# A minibinder for an XRE-family regulator from Novispirillum itersonii

The binder covers a largely helical surface near the C-terminus of its target, a transcriptional regulator with an XRE-family HTH domain from Novispirillum itersonii. Leucines and a tryptophan lie in the middle of this surface, with polar and charged residues around them.

Target sequence: MPPAPPRNRIRLLREAQGWTQRDLAARLGCTGMTVCRYEQDDDRLYPSLIRQLAEIFACPPAEVVGFDPAPHSEGGTESSADVDKALLEQALRTAHDWLNRQNRPVDIADWAALAATLYRSSPR

Starting binder, 89 residues: SLAIVRAARRLLRLIKAEEAAAGGKESEDDRASFNLMTRLAKNLIAHAEAGRREGYNANRAYLREALSQFIKQRPDADNKDYEEVLAIL

Here is the predicted structure of the unmutated complex.
Amino acid sequence: MPPAPPRNRIRLLREAQGWTQRDLAARLGCTGMTVCRYEQDDDRLYPSLIRQLAEIFACPPAEVVGFDPAPHSEGGTESSADVDKALLEQALRTAHDWLNRQNRPVDIADWAALAATLYRSSPR
Amino acid sequence: SLAIVRAARRLLRLIKAEEAAAGGKESEDDRASFNLMTRLAKNLIAHAEAGRREGYNANRAYLREALSQFIKQRPDADNKDYEEVLAIL
């Protein structure tokens, strides 16, 4: 059975650095096979991994997860120039408010992962 | 799958009822929890109806965590209905 195409950009980011899966695995402290699995399956990703990858690639965690606004911007005639900033801000604020109440420091990767989940799924 | 969607809809009704009873006076902890759980439950339902498994699983996992923490943050409240929902999700 072919797997569903992943949305994350781990492979793209890794290839942009000129790294093999083994090279990235060494930086993560895992195996090349484990990196291959992460690249192929969004459901294997978790907040601490996303944070680690964002640091390794020196990019925002949202880029690691493939934060992708709805393909049809909600009612927008300016979709190409205007990521839905209000919806994005709402997702970021909702995620941050909750994480800030969990009696631990807010981790950027956790924040980005939750916000991405909220943004990508939100109805208008 | 059907039971989980029904539980999410029940959760939305429970939250709306509690928000209405609070009249905007709920604690900041409760407000943050209500906002997140509402978004996650609506997302879960939408993904389930669209057959989008990745979004369904992600929102369900976060919803379970958010609801569990909500129950824990209010040990003196009547959480029976919320605990019933969590048991199904």

The binder's helix 2 runs from the target's R101, across its W98, L114 and L118, to its S121 and S122. Helix 3 lies alongside, meeting the target's W98, L114, T117 and S121. All structures and effects described here come from computation, and none is measured. Each round makes replacements in the baseline, the best binder so far, and is compared with it.

## Along the two contact helices

In the first round, it seems from the prediction that the A32T+A66K variant binds the target far less strongly than the baseline. The binder's A32, in helix 2, rests against the target's D97, and its A66, in helix 3, against the target's W98. The variant has no reliable bound arrangement. Larger side chains may crowd these close approaches, but their effects cannot be separated.

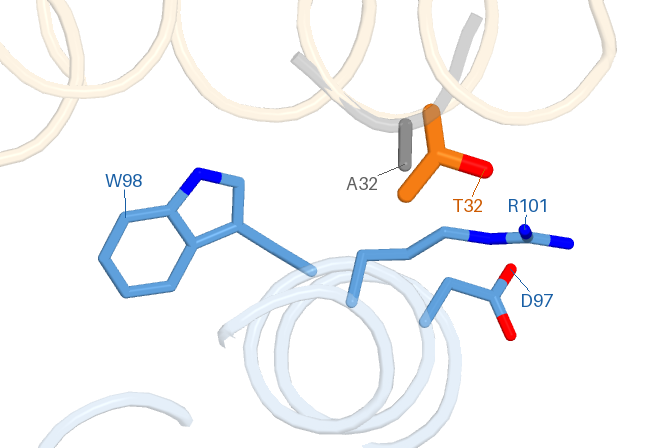
A32T near target D97, W98 and R101, with the variant overlaid on the earlier pose; the old side chain is gray, the new one orange and target residues blue. Each close-up shows one of several predicted models, with close polar atoms joined by dashes; the text counts only contacts that most of the models share.

The binder bearing R39W is predicted to stick to the target far better than the baseline. In helix 2, the arginine offers a hydrogen bond to target S122. Tryptophan instead lies against target L87, Q90, A91, T94 and L118 and hydrogen bonds to the L118 backbone, as binder N43 now does too. The broad ring probably buries nonpolar surface that arginine leaves uncovered. R39W enters the baseline.

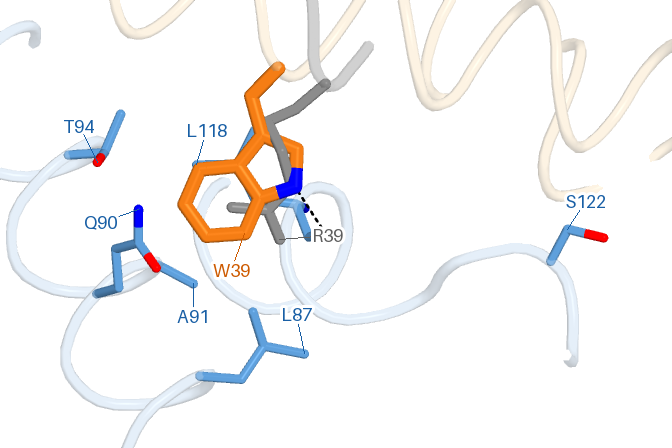
R39W with target L87, Q90, A91, T94, L118 and S122.

For L40I, predicted binding goes down sharply. Leucine and isoleucine at this helix 2 position both touch target L118, so the contacts do not explain the drop. Branching next to the backbone may alter the fit or strain the helix.

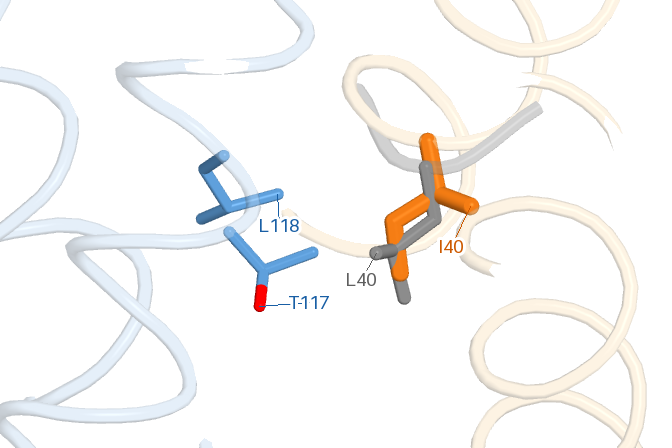
L40I beside target T117 and L118.

The H47N+Q69S variant is expected to be better able to bind the target. In helix 2, H47 leans on target S121, whereas asparagine hydrogen bonds to that residue's backbone. In helix 3, serine trades glutamine's contact with target W98 for a hydrogen bond to target Q102. Binder N43 also gains hydrogen bonds to target S121 and S122. Compact polar groups may suit these edges, though this round cannot divide the credit. Both replacements are carried forward.

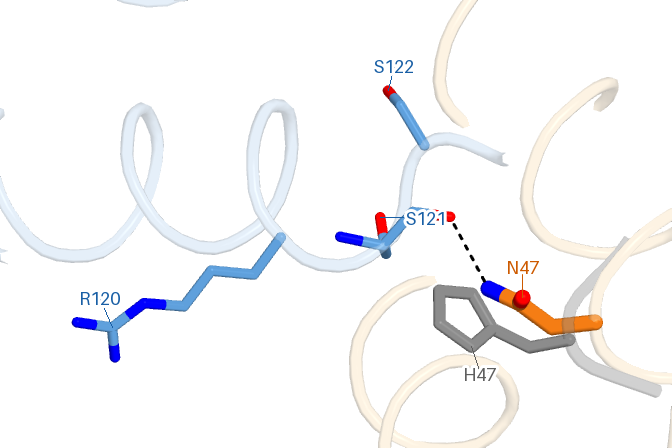
H47N with target R120, S121 and S122.

The modelled A32Y variant seems to bind far less strongly than the baseline. Tyrosine replaces the methyl group that sits against target D97, and no dependable complex emerges. As with the earlier pair containing threonine here, too little room is a plausible cause.

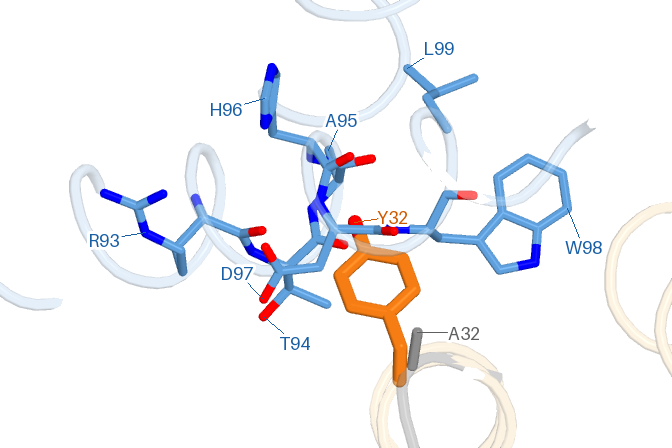
A32Y overlaid on the earlier pose, beside the target stretch from R93 to L99.

## The central face and its borders

The binder bearing Y62W is computed to stick better than the baseline. From helix 3, tyrosine covers target L114 and T117, and tryptophan extends that coverage to target D110 and A113. The wider ring presumably buries more of this helix, enough to outweigh binder N43 losing its recent bonds to target S121 and S122. The baseline now carries R39W+H47N+Y62W+Q69S.

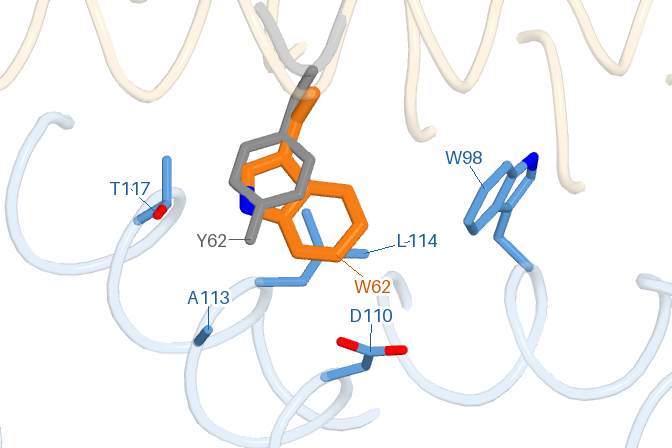
Y62W with target W98, D110, A113, L114 and T117.

With L40N, predicted binding falls steeply. The leucine against target L118 gives way to a polar amide, and the binder cannot be placed with confidence. Taken with isoleucine, this suggests that the site needs both leucine's nonpolar character and its shape.

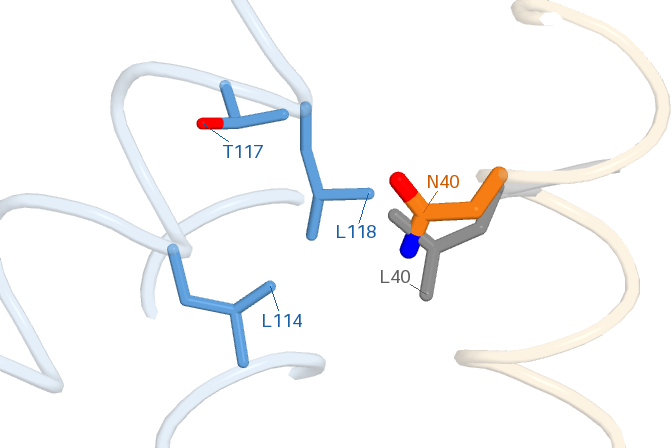
L40N overlaid on the earlier pose, near target L114, T117 and L118.

The double reversion W39R+W62Y is expected to leave the binder far less able to bind. Arginine keeps only target L118, giving up L87, Q90, A91, T94 and the hydrogen bond that W39 makes to target S122 in this baseline. Tyrosine no longer reaches target D110 or A113. The loss agrees with each tryptophan's separate gain.

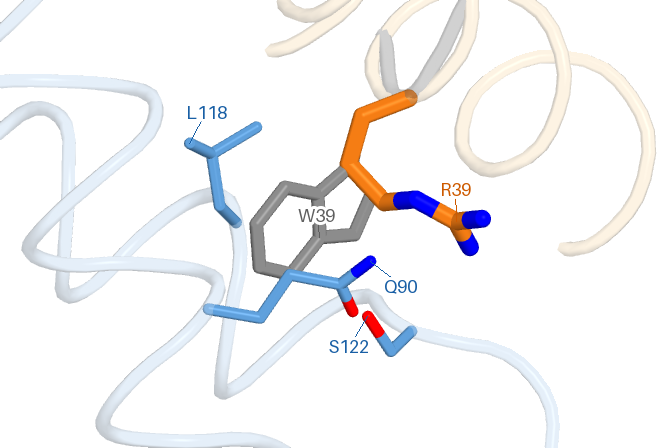
W39R with target Q90, L118 and S122, the old binder overlaid on the new pose.

It appears from the prediction that L36T binds far less strongly than the baseline. Binder L36 sits at the centre of the interface, in helix 2, among target T94, W98, L114 and L118. Threonine reaches only W98. Binder L40 and W62 pick up contacts with target L114 and W98, respectively, but the short, partly polar side chain probably leaves the centre underfilled.

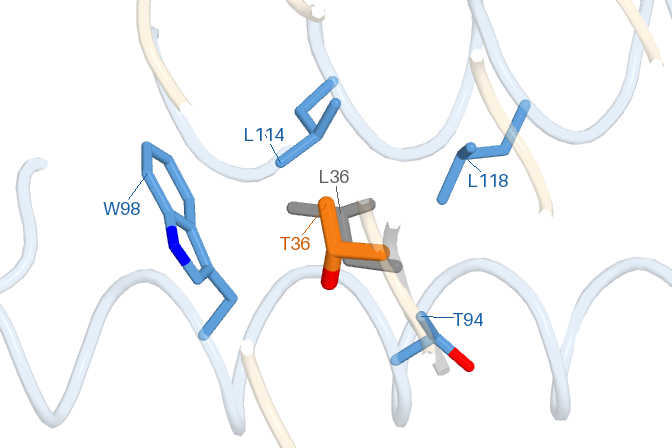
L36T among target T94, W98, L114 and L118.

The binder bearing N43R is predicted to stick far worse. Asparagine, in helix 2, touches target S121 and hydrogen bonds to the backbone of target L118. Arginine spreads over target S121, S122 and P123 but loses that bond, although binder W39 gains one to the same backbone. A short amide likely fits here better than a long, charged chain.

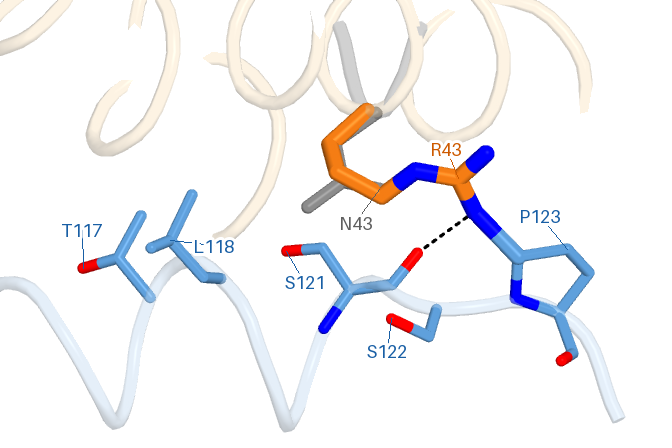
N43R with target T117, L118, S121, S122 and P123.

For S69Q, predicted binding stays about the same. The restored glutamine returns to target W98 and drops serine's hydrogen bond to target Q102, which binder Q73 now supplies. This hints that H47N provided the earlier pair's gain, although the baseline has since changed. Serine is retained.

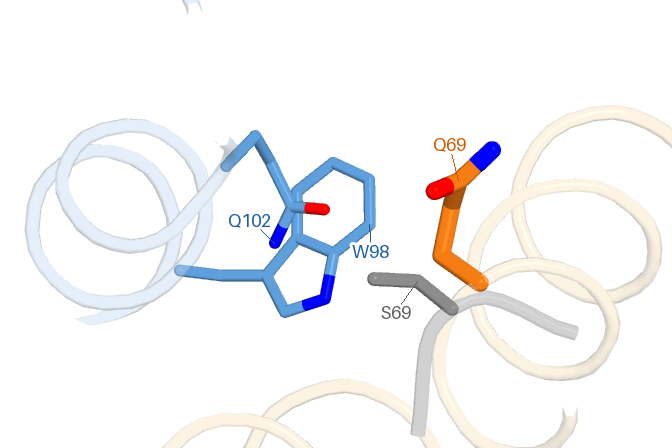
S69Q beside target W98 and Q102.

The N59H variant is expected to be far less able to bind. In helix 3, asparagine hydrogen bonds to target S121. Histidine instead presses against target T117 and S121 and bonds to the T117 backbone, while binder N47 loses its bond to the S121 backbone. The ring seems to disturb the polar network around that serine.

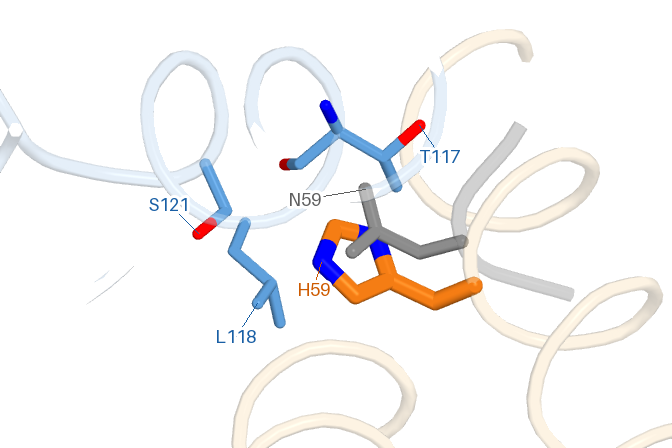
N59H with target T117, L118 and S121.

## The leucine-rich surface and neighbouring sites

The modelled E28S+L36F variant seems to bind far less strongly than the baseline. Serine in helix 2 gives up glutamate's salt bridge to target R101 and finds no lasting partner. Phenylalanine keeps leucine's target neighbours, T94, W98, L114 and L118, but binder W39 loses its hydrogen bond to target S122, and binder N43 shifts from target L118 and S121 toward S122 and P123. The lost charge, the added bulk or both could be responsible.

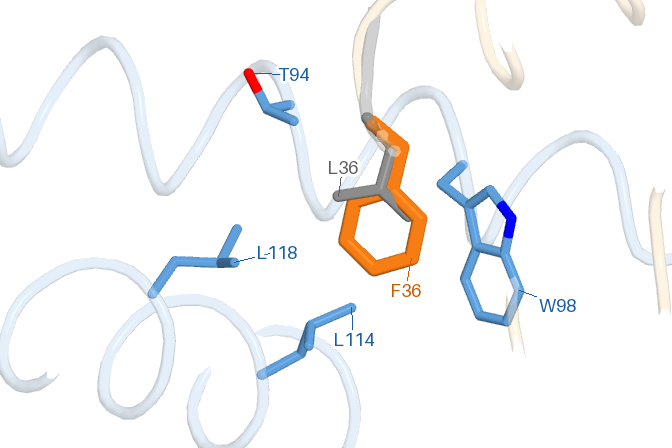
L36F among target T94, W98, L114 and L118, the old binder overlaid on the new pose.

The binder bearing W39Y is computed to stick worse than the baseline. Tyrosine retains target Q90, A91, T94 and L118 and the hydrogen bond to target S122, but does not reach target L87. The smaller aromatic ring apparently does much of tryptophan's work, but not all of it.

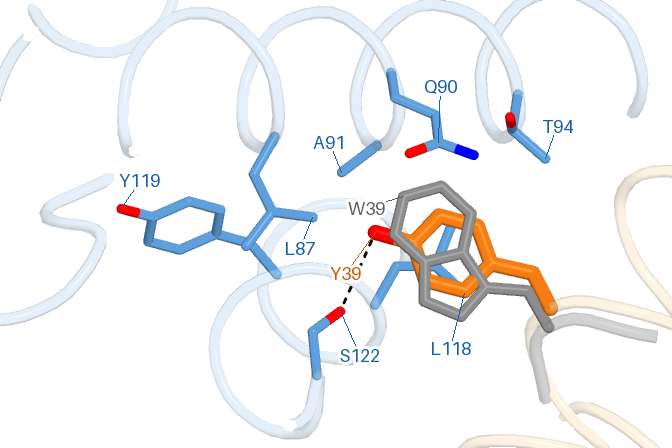
W39Y with target L87, Q90, A91, T94, L118, Y119 and S122.

With W62K, predicted binding goes down. Lysine touches only target L114, giving up D110, A113 and T117, and forms no salt bridge with the aspartate. As the comparison with tyrosine also suggests, this site seems to reward broad coverage.

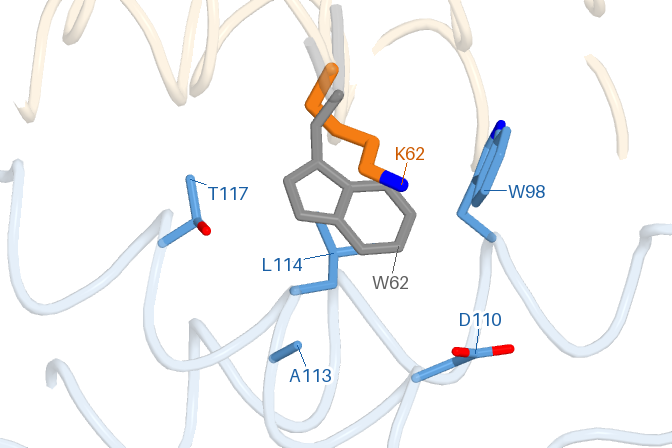
W62K with target W98, D110, A113, L114 and T117.

The W39S variant is expected to leave the binder far less able to bind. Serine only grazes target L118, and tryptophan's other contacts, including the bond to target S122, disappear. So small a side chain presumably leaves the patch uncovered.

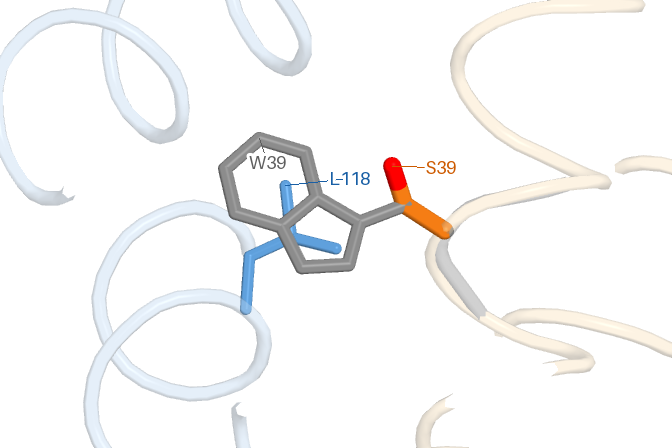
W39S near target L118, the old binder overlaid on the new pose.

It seems from the prediction that G55T+N59Y binds far less strongly than the baseline. Both sites in helix 3 face target S121, which G55 just brushes and N59 engages through a hydrogen bond. The variant yields no trustworthy bound structure. Crowding would fit the result for histidine at 59, but neither replacement is isolated here.

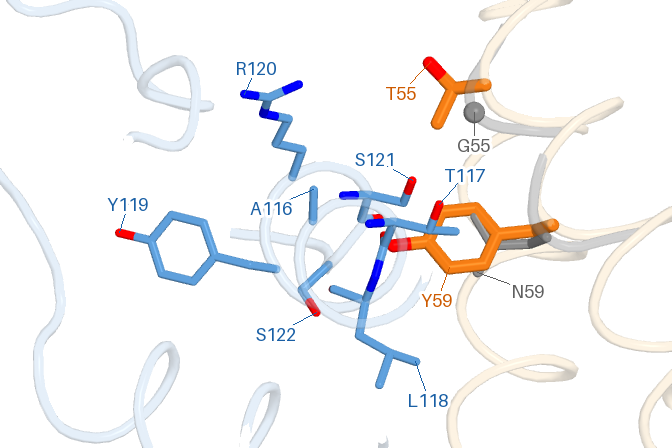
G55T+N59Y overlaid on the earlier pose, beside the target stretch from A116 to S122.

The binder bearing S33Y is predicted to stick far worse. The original serine, in helix 2, makes only glancing contact with target W98, and with tyrosine the binding arrangement becomes uncertain. That light contact may conceal a space too tight for a ring.

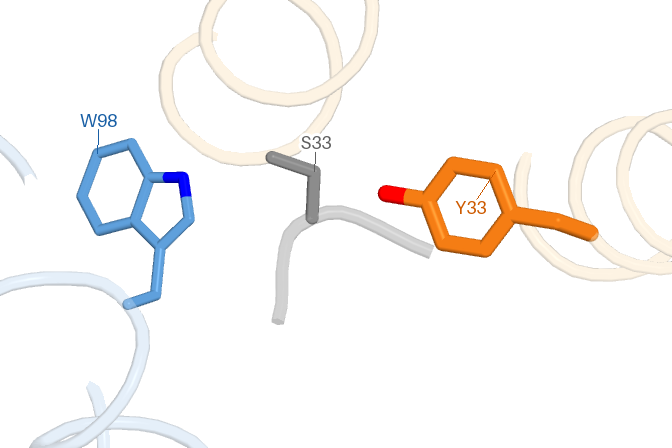
S33Y overlaid on the earlier pose, next to target W98.

For W39I, predicted binding drops sharply. Of tryptophan's target partners, isoleucine keeps only L118. Binder E28 also loses its salt bridge to target R101, A32 its contact with target D97, and N43 its bond to the target L118 backbone. Nonpolar character alone appears insufficient at this position without the reach of a large ring.

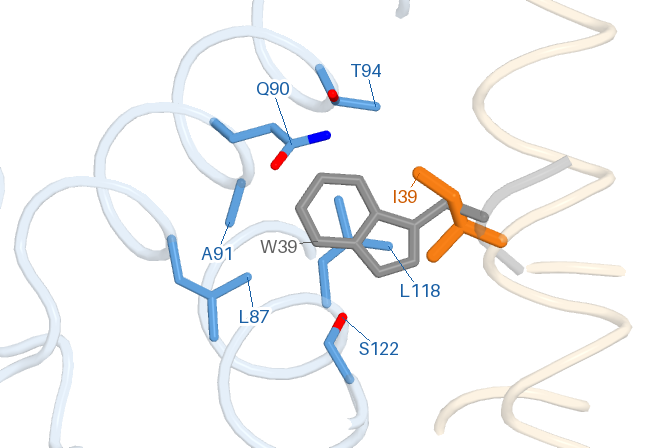
W39I with target L87, Q90, A91, T94, L118 and S122.

## The complete interface

The best design carries R39W+H47N+Y62W+Q69S. It is predicted to bind far more strongly than the starting binder, and its interface is modelled with confidence.

Final binder: SLAIVRAARRLLRLIKAEEAAAGGKESEDDRASFNLMTWLAKNLIANAEAGRREGYNANRAWLREALSSFIKQRPDADNKDYEEVLAIL

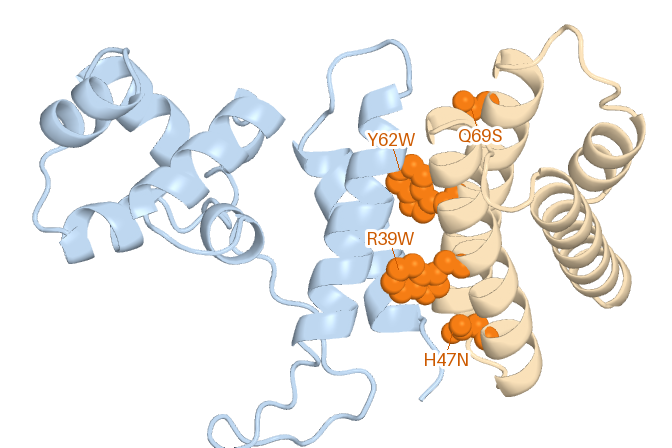
The whole final complex, with the target pale blue, the binder pale orange and side chains that differ from the start as orange spheres.

The predictions favor a nonpolar centre flanked by broad aromatic rings. Binder L36 fills the space among target T94, W98, L114 and L118, and binder L40 adds a shape-sensitive contact with L118. Tryptophan is preferred at binder position 39, covering target L87, Q90, A91, T94 and L118, and at position 62, covering target D110, A113, L114 and T117.

Around target S121, the predictions favor compact hydrogen-bonding side chains, with asparagine at binder positions 43, 47 and 59. At the opposite end, binder E28 and D29 pair with target R101, though neither is tested alone, and position 69 accepts serine or glutamine.

The same predictions argue against shrinking either tryptophan, placing polar residues at binder positions 36 or 40, branching position 40 next to the backbone, or enlarging positions 32, 33, 43 and 59. Small residues may also be preferable at 55 and 66, but that evidence comes only from paired replacements.